Minibinder designs against dihydroneopterin aldolase from Colibacter massiliensis

The starting design was a 78-residue helical minibinder that lay against dihydroneopterin aldolase, a folate biosynthesis enzyme, mainly through its second and third helices. All structures and effects on binding described here were predicted by computation, not measured.

Target sequence, possibly one domain of the protein: MDEILITGLTFQGYHGCLPEERKAPQPFIIDLALRLDLSAAAATDDLTNTVDYDKVCLITAAVVEGIPRNLIETVASSVCDALLREFAPLASVAVTLHKPQAPVRRNFSDIAVHMERVRHE

Starting binder: GMSEPFREALRELRRHADDTTVRIILEIAEEADRRNFSAEEMARIGAELEWLAERLPPGSEEQRELALRLARELVRSR

Backbone model:
Amino acid sequence: MDEILITGLTFQGYHGCLPEERKAPQPFIIDLALRLDLSAAAATDDLTNTVDYDKVCLITAAVVEGIPRNLIETVASSVCDALLREFAPLASVAVTLHKPQAPVRRNFSDIAVHMERVRHE
Amino acid sequence: GMSEPFREALRELRRHADDTTVRIILEIAEEADRRNFSAEEMARIGAELEWLAERLPPGSEEQRELALRLARELVRSR
Repeated sequence: MDEILITGLTFQGYHGCLPEERKAPQPFIIDLALRLDLSAAAATDDLTNTVDYDKVCLITAAVVEGIPRNLIETVASSVCDALLREFAPLASVAVTLHKPQAPVRRNFSDIAVHMERVRHE
Repeated sequence: GMSEPFREALRELRRHADDTTVRIILEIAEEADRRNFSAEEMARIGAELEWLAERLPPGSEEQRELALRLARELVRSR
């Protein structure tokens, strides 16, 4: 199974449980791993046999910059669900959502959630 | 609930749900209708709908106008 990797998609958003997080934006960074069979696309040089990564980025942006959520787990899950819904060839989607300015009173380099959704029958 | 112009725009836009961007616009607008967001949050959601409307493919002028109407009605409602 092959992958399309999209790394470092950066957004400003209002996700979080704290009131100040709903009033001022903070950065959220998305890494995507899209699993599908690329052999047909490679053999035919045909865009219809792969996923359009411009559309992938548009959908991801709409989810991350759209409806504010309490949990970044919900945002990540929504990205996975939206991508699986819109691109039938995907066998799975893995999302890493980074919230580097999370309001945690400790020194850290990053806080992220990693989530994978596999297409079910 | 949302105004009648909002609901009419939703109904009309659903007729174009073959486009990916239209489906995303509908999902955002429908969730905004279900949720009780603040006026400030509704304004931000409206701005997102405007951004998506600008990314509709060429020849989508009816869909763009409907999406912009949804955005305007979100700002007017609470």

The binder's Thr20, Ile24, Trp51, Leu52 and Arg55 covered a target helix bearing Leu58, Ile59, Ala61 and Ala62, while its Phe37 and Ile45 rested on the target loop around Ile67. Binder residues Arg23, Glu27, Glu31 and Glu41 formed salt bridges with target Glu86, Arg85, Arg69 and Arg22, respectively. Like charges also met, with binder Arg35 near target Arg69 and binder Glu48 near target Glu65. Each new design was made from, and compared with, the best one so far, called the parent.

Phe37Tyr made the design much less likely to bind, by the model. The phenylalanine, in a binder loop, had lain against target Ile67 and Pro68. A hydroxyl may be awkward beside these nonpolar side chains, but the mutant could not be placed reliably, so its contacts were unknown.

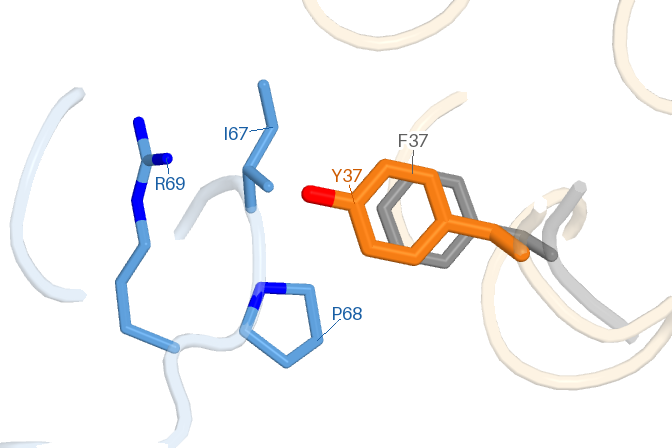
Phe37Tyr near target Ile67, Pro68 and Arg69, with the old side chain gray, the new one orange and target residues blue. Each close-up shows one of several predicted models, with close polar atoms joined by dashes; a bond that most other predictions lack is treated as absent in the text.

Met2Pro/Arg44Glu lowered predicted affinity, and the binding position became uncertain. Met2 had no lasting contact with the target, whereas Arg44, on the third helix, had touched target Tyr14 and hydrogen-bonded to the backbone of Arg22. Glutamate reverses the charge and cannot normally donate a hydrogen bond, making it the likelier cause, though the mutations were not tested separately.

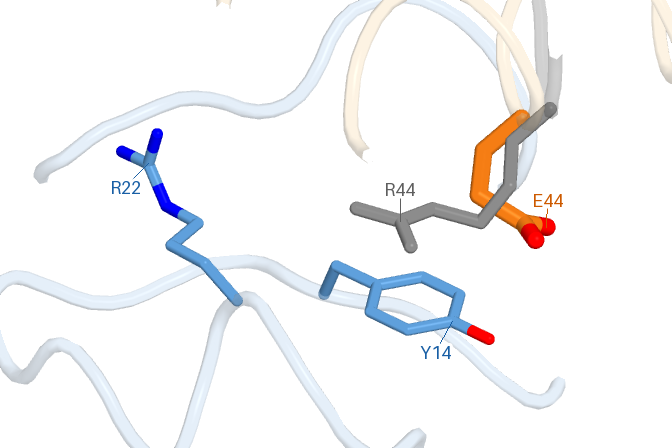
Arg44Glu beside target Tyr14 and Arg22.

With Ile24Leu, predicted affinity was higher. On the second helix, isoleucine had reached only target Ile59, while leucine also met Leu58 and Ala62. The two side chains are isomers, but leucine branches farther from the backbone, which probably let it cover this hydrophobic patch more fully. This design became the parent.

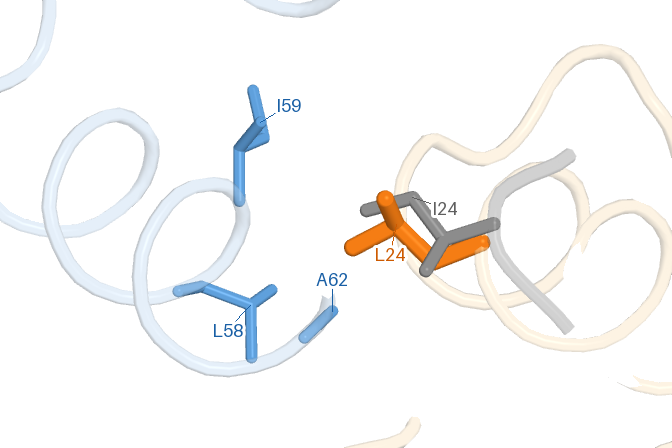
Ile24Leu against target Leu58, Ile59 and Ala62.

Arg44Ile/Leu52Lys was far inferior by the score, and the model found no dependable way to seat it. Isoleucine could not supply the hydrogen bond that Arg44 had made to the backbone of target Arg22. Lysine put a charge where Leu52, also on the third helix, had rested on target Ala62. Burying that charge could be costly, but the pair did not reveal which mutation was responsible.

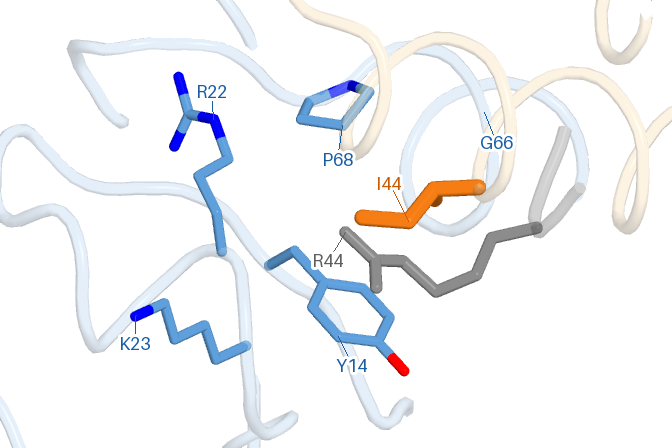
Arg44Ile near target Tyr14, Arg22 and Pro68.

Glu27Asp/Arg44His was more likely to bind, by the model, and was carried forward. The shorter aspartate kept the salt bridge to target Arg85, and histidine preserved both the Tyr14 contact and the bond to the Arg22 backbone. Elsewhere, binder Ile28, Glu40 and Glu48 picked up target Ile67, Lys23 and Gly66, respectively, while binder Phe37 lost Pro68. Shorter side chains may have let the helices settle differently, though neither mutation could be credited alone.

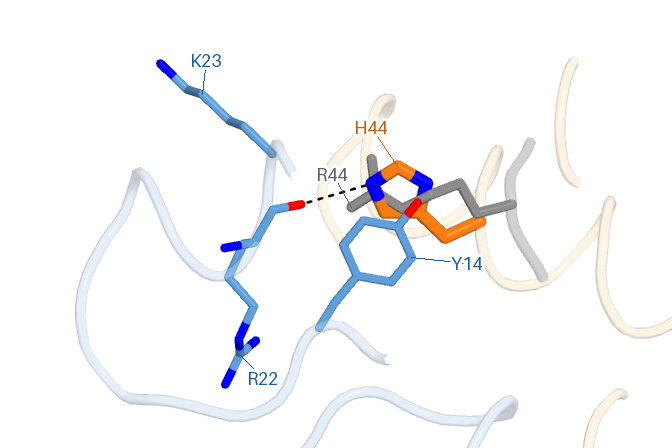
Arg44His beside target Tyr14, Arg22 and Lys23.

Thr20Leu/Leu74Ala raised predicted affinity. In the parent, Thr20 on the second helix had touched target Lys55 and Ile59. Leucine kept both and also reached Glu86, plausibly because a larger nonpolar group fitted between Ile59 and the carbon stems of the charged residues. Position 74, on the fourth helix, made no regular target contact in either form, and binder Ile28 lost a contact with target Ala62. Both mutations passed into the parent.

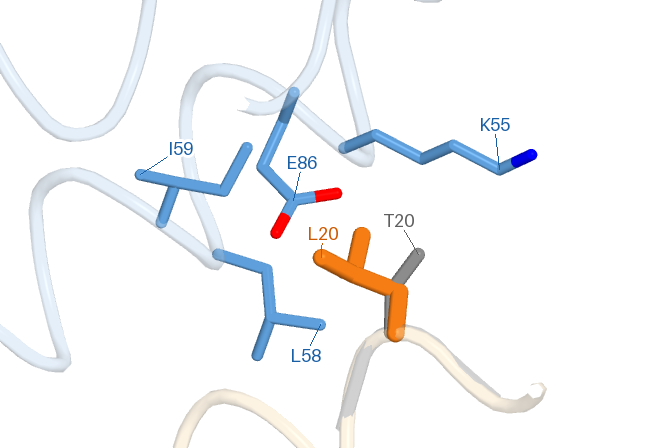
Thr20Leu among target Lys55, Leu58, Ile59 and Glu86.

Glu41Trp was inferior by the score. The third-helix glutamate had paired with target Arg22 and touched Pro68. Tryptophan lay against both but could not form the salt bridge, and binder Glu40 lost its contact with target Lys23. The ring apparently did not make up for the missing charge pair.

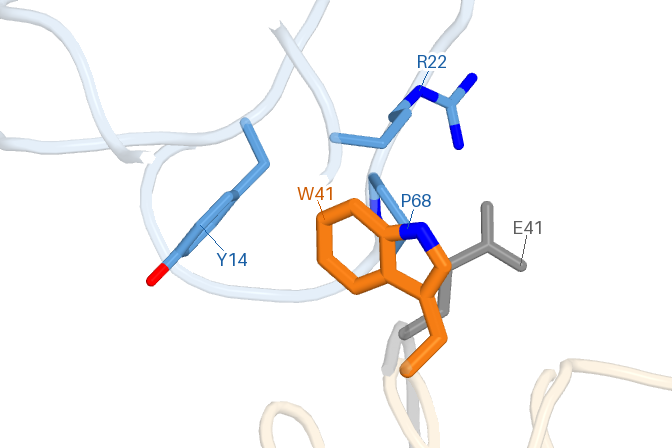
Glu41Trp near target Tyr14, Arg22 and Pro68.

Glu61Asp left predicted affinity essentially unchanged. Neither acid at this fourth-helix position engaged the target consistently, so shortening the side chain had little to disturb. The parent stayed as it was.

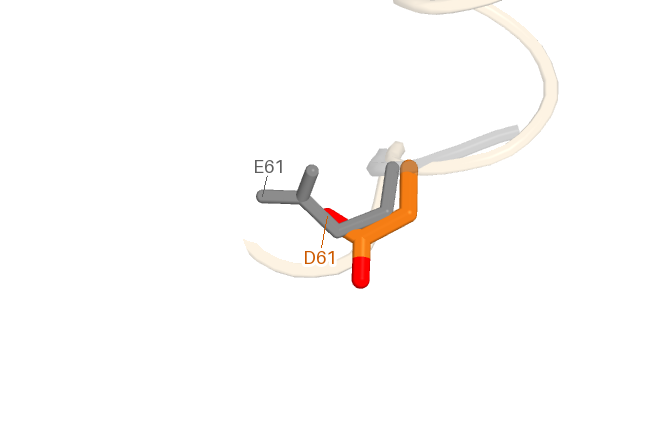
Glu61Asp, with no target residue close enough to draw.

Leu20Glu/Asp27Glu gave a much lower predicted affinity and no trustworthy placement. Leu20 had nestled among target Lys55, Ile59 and Glu86, and Asp27 had paired with target Arg85. Glutamate at 27 had made that same salt bridge in earlier designs, so suspicion fell mainly on Glu20, which would bring a negative charge next to a hydrophobic residue and another acid.

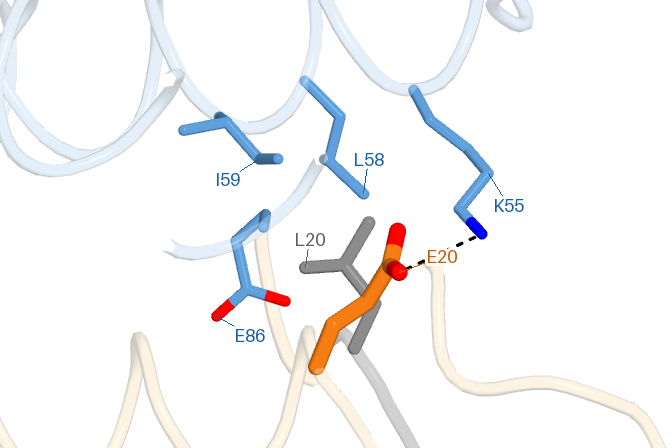
Leu20Glu among target Lys55, Ile59 and Glu86.

Asp27Tyr/His44Trp was less likely to bind, by the model. Tyrosine exchanged the salt bridge to target Arg85 for contact with Val63 and a hydrogen bond to Arg69. Tryptophan stayed on target Tyr14 and hydrogen-bonded to it, giving up the bond to the Arg22 backbone. Binder Ile28 and Glu31 gained contacts too, yet the additions seemingly did not offset what was lost, and the share of each mutation remained unknown.

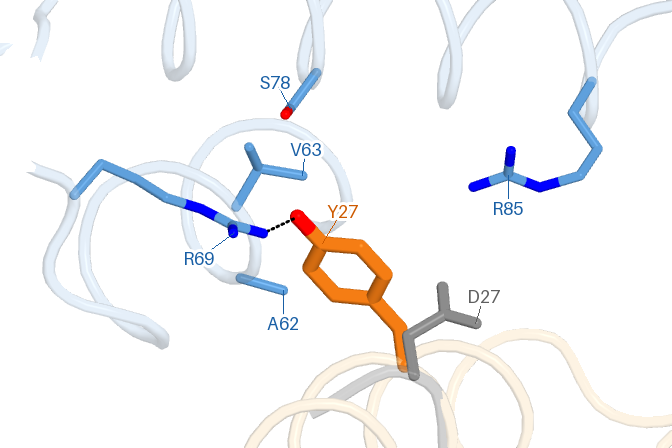
Asp27Tyr near target Val63, Arg69 and Arg85.

The reversion Ala74Leu was about equal to the parent by the score and was not adopted. Position 74 again stayed clear of the target, although binder Ile28 regained target Ala62. This suggested that the earlier gain from Thr20Leu/Leu74Ala had come from the leucine at position 20.

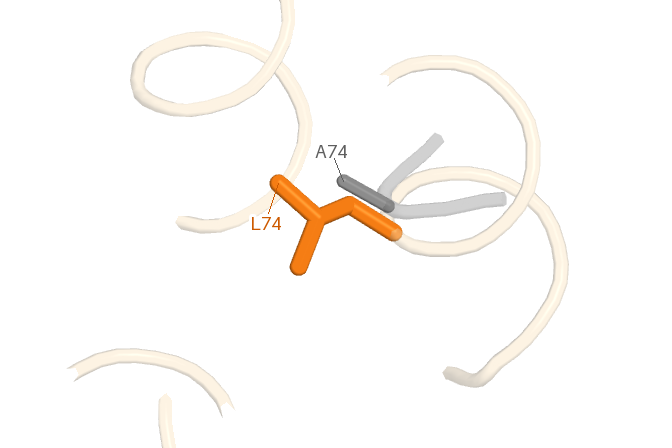
Ala74Leu, with no target residue within drawing range.

With Ile45Tyr, predicted affinity fell sharply. Ile45, on the third helix, had fitted against target Ile67 and Pro68. A long ring with a polar tip may have been too much for that space, although the modelled complex was too uncertain to show a clash.

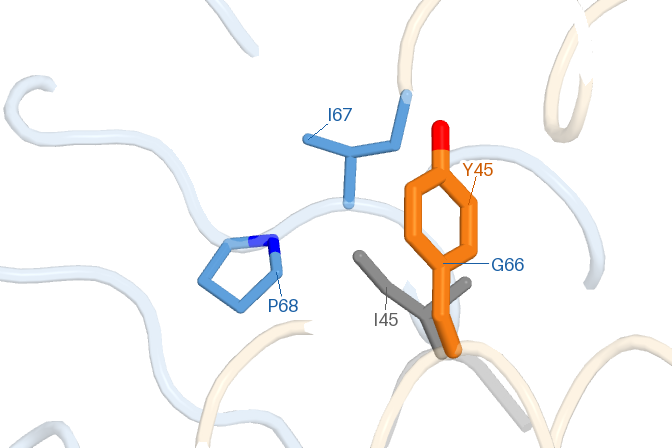
Ile45Tyr beside target Gly66, Ile67 and Pro68.

His44Val was about as likely to bind as the parent, by the model, and histidine was retained. Valine kept the contact with target Tyr14 and added Pro68, which binder Ile45 lost. It made no hydrogen bond to the target's Arg22 backbone, so that bond appeared dispensable here. The result also pointed toward Lys52 as the larger problem in Arg44Ile/Leu52Lys.

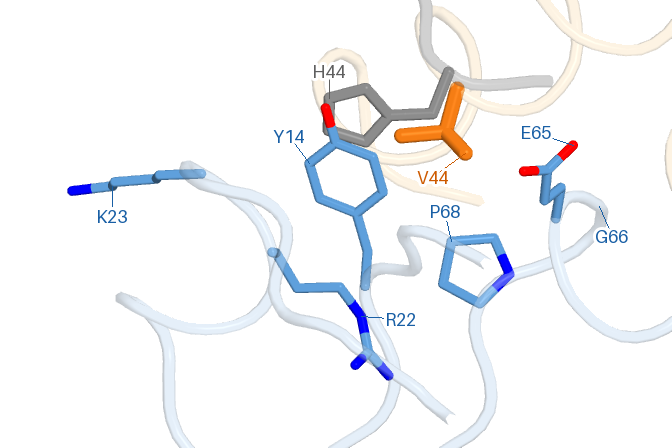
His44Val near target Tyr14, Arg22 and Pro68.

Phe37Lys was far inferior by the score. Where the ring had rested on target Ile67, lysine only grazed it. Target Pro68 lost binder Glu41 and Ile45 while gaining His44. A flexible, charged side chain was probably a poor cover for this nonpolar loop.

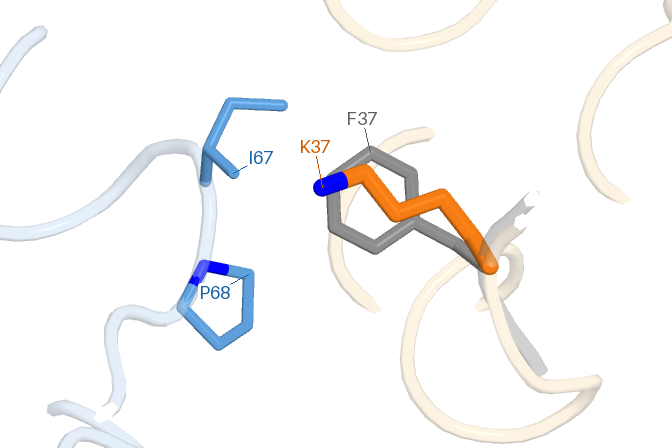
Phe37Lys beside target Ile67 and Pro68.

Ile28Phe made binding far less likely, by the model. On the second helix, isoleucine had touched target Ile67, and phenylalanine reached Gly66 as well. However, binder His44 switched its hydrogen bonding from the backbone of target Arg22 to that of Glu65 and Gly66, and binder Glu41 and Ile45 came off Pro68. The larger ring may have pushed the neighboring helix out of its seat.

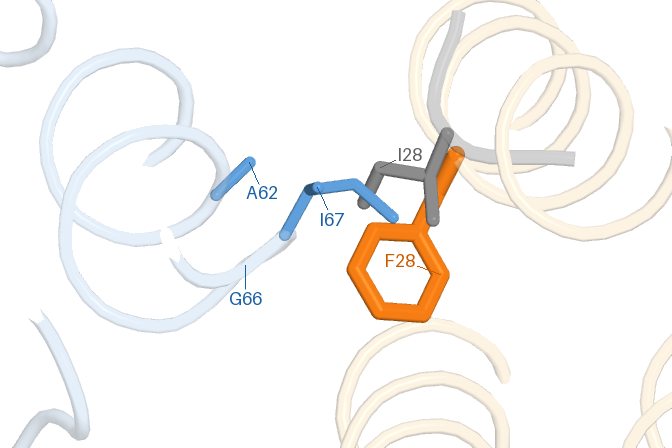
Ile28Phe against target Ala62, Gly66 and Ile67.

Predicted affinity was much lower for Leu24Met/Phe37Val. Methionine held on to target Ile59 and Ala62 but traded Leu58 for Glu86, while the small valine no longer kept contact with Ile67. Binder Ile28 also shifted from Ile67 to target Ala62 and Gly66, and binder Glu40 and Ile45 lost Lys23 and Pro68, respectively. Both hydrophobic patches were disturbed, so either mutation could have contributed.

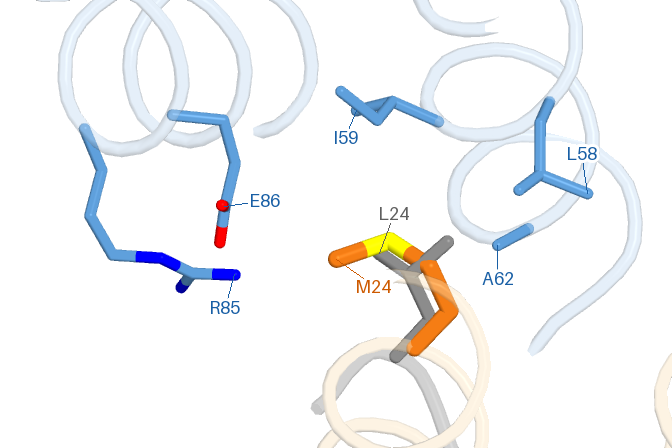
Leu24Met near target Leu58, Ile59, Ala62 and Glu86.

Glu48Ala was superior by the score and became the parent. The third-helix glutamate had pressed against target Glu65 and Gly66, bringing two negative charges together. Alanine hardly reached either residue, and binder His44 gained target Pro68. Relief of repulsion probably outweighed the lost contact area.

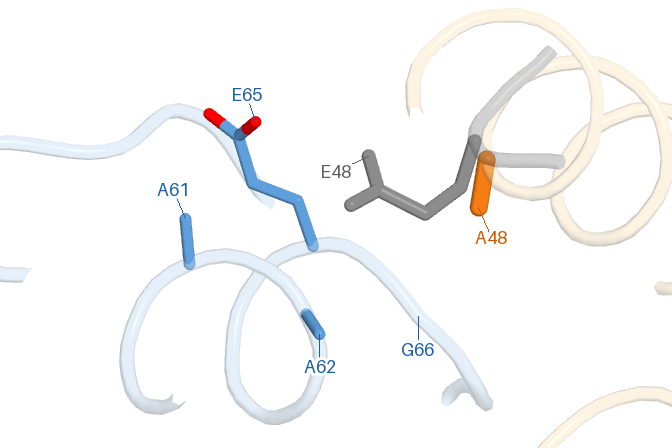
Glu48Ala facing target Ala62, Glu65 and Gly66.

The reversion Leu24Ile lowered predicted affinity. Isoleucine still touched target Leu58 and Ile59 but lost Ala62. This mirrored the earlier Ile24Leu result and supported the inference that leucine's shape suited the patch.

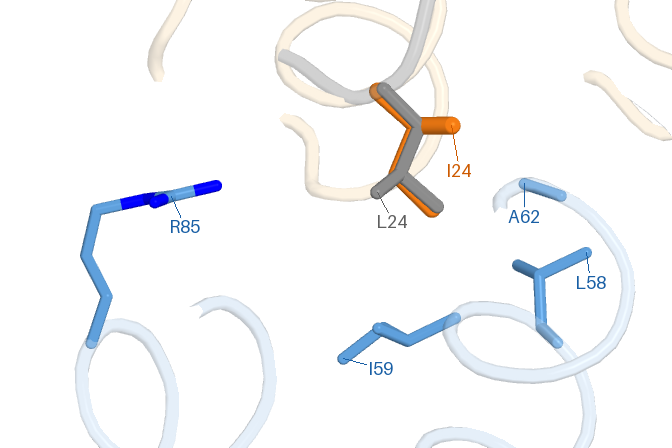
Leu24Ile against target Leu58, Ile59 and Ala62.

Phe37Tyr/Glu40Trp was less likely to bind, by the model. Tyrosine stayed on target Ile67, and tryptophan, on the third helix, stayed on target Lys23, so the contacts did not explain the decline. The direction agreed with Phe37Tyr alone, although losing an acid near Lys23 may also have mattered.

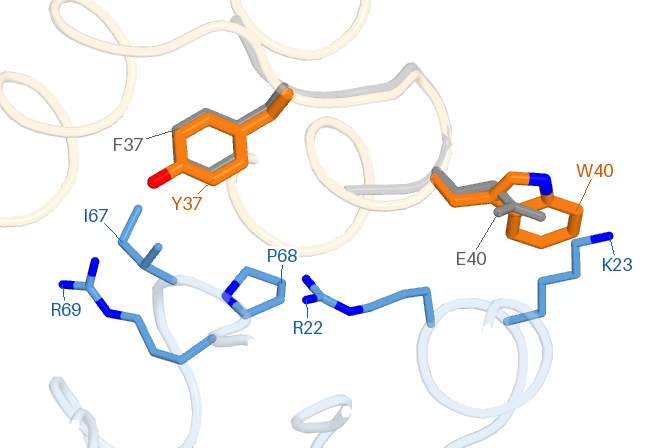
Phe37Tyr/Glu40Trp near target Arg22, Lys23, Ile67 and Pro68.

The best design overall was the one produced by Glu48Ala, carrying Thr20Leu/Ile24Leu/Glu27Asp/Arg44His/Glu48Ala/Leu74Ala relative to the start. Its predicted affinity was far higher than that of the starting design, and its interface was modelled with confidence.

Final binder: GMSEPFREALRELRRHADDLTVRLILDIAEEADRRNFSAEEMAHIGAALEWLAERLPPGSEEQRELALRLAREAVRSR

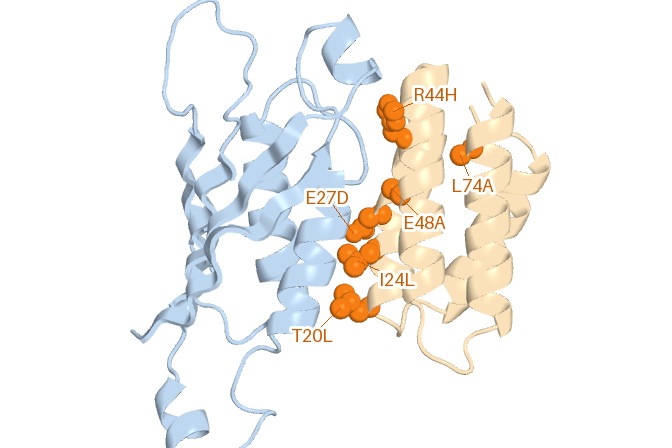
The final complex, with the target pale blue, the binder pale orange and side chains that differ from the start as orange spheres.

The predictions favored well-fitted nonpolar side chains on two target patches. The helix around target Leu58, Ile59 and Ala62 was best served by leucines at binder positions 20 and 24, alongside Trp51, Leu52 and Arg55, which were never varied alone. The loop at target Ile67 and Pro68 favored binder Ile28, Phe37 and Ile45. Every design replacing Phe37 scored lower, as did those with aromatic rings at 28 or 45.

Around these patches, the predictions favored complementary charges: an acid at binder 41 for target Arg22, probably an acid at 27 for Arg85, and a small neutral residue at 48 opposite Glu65. The salt bridges from binder Arg23 and Glu31 persisted but were untested. Histidine and valine served about equally at 44 beside target Tyr14, and the mutations at binder 61 and 74 mattered little. The model argued against placing charges on the hydrophobic patches, setting an acid against target Glu65, or trading salt bridges for bulky rings.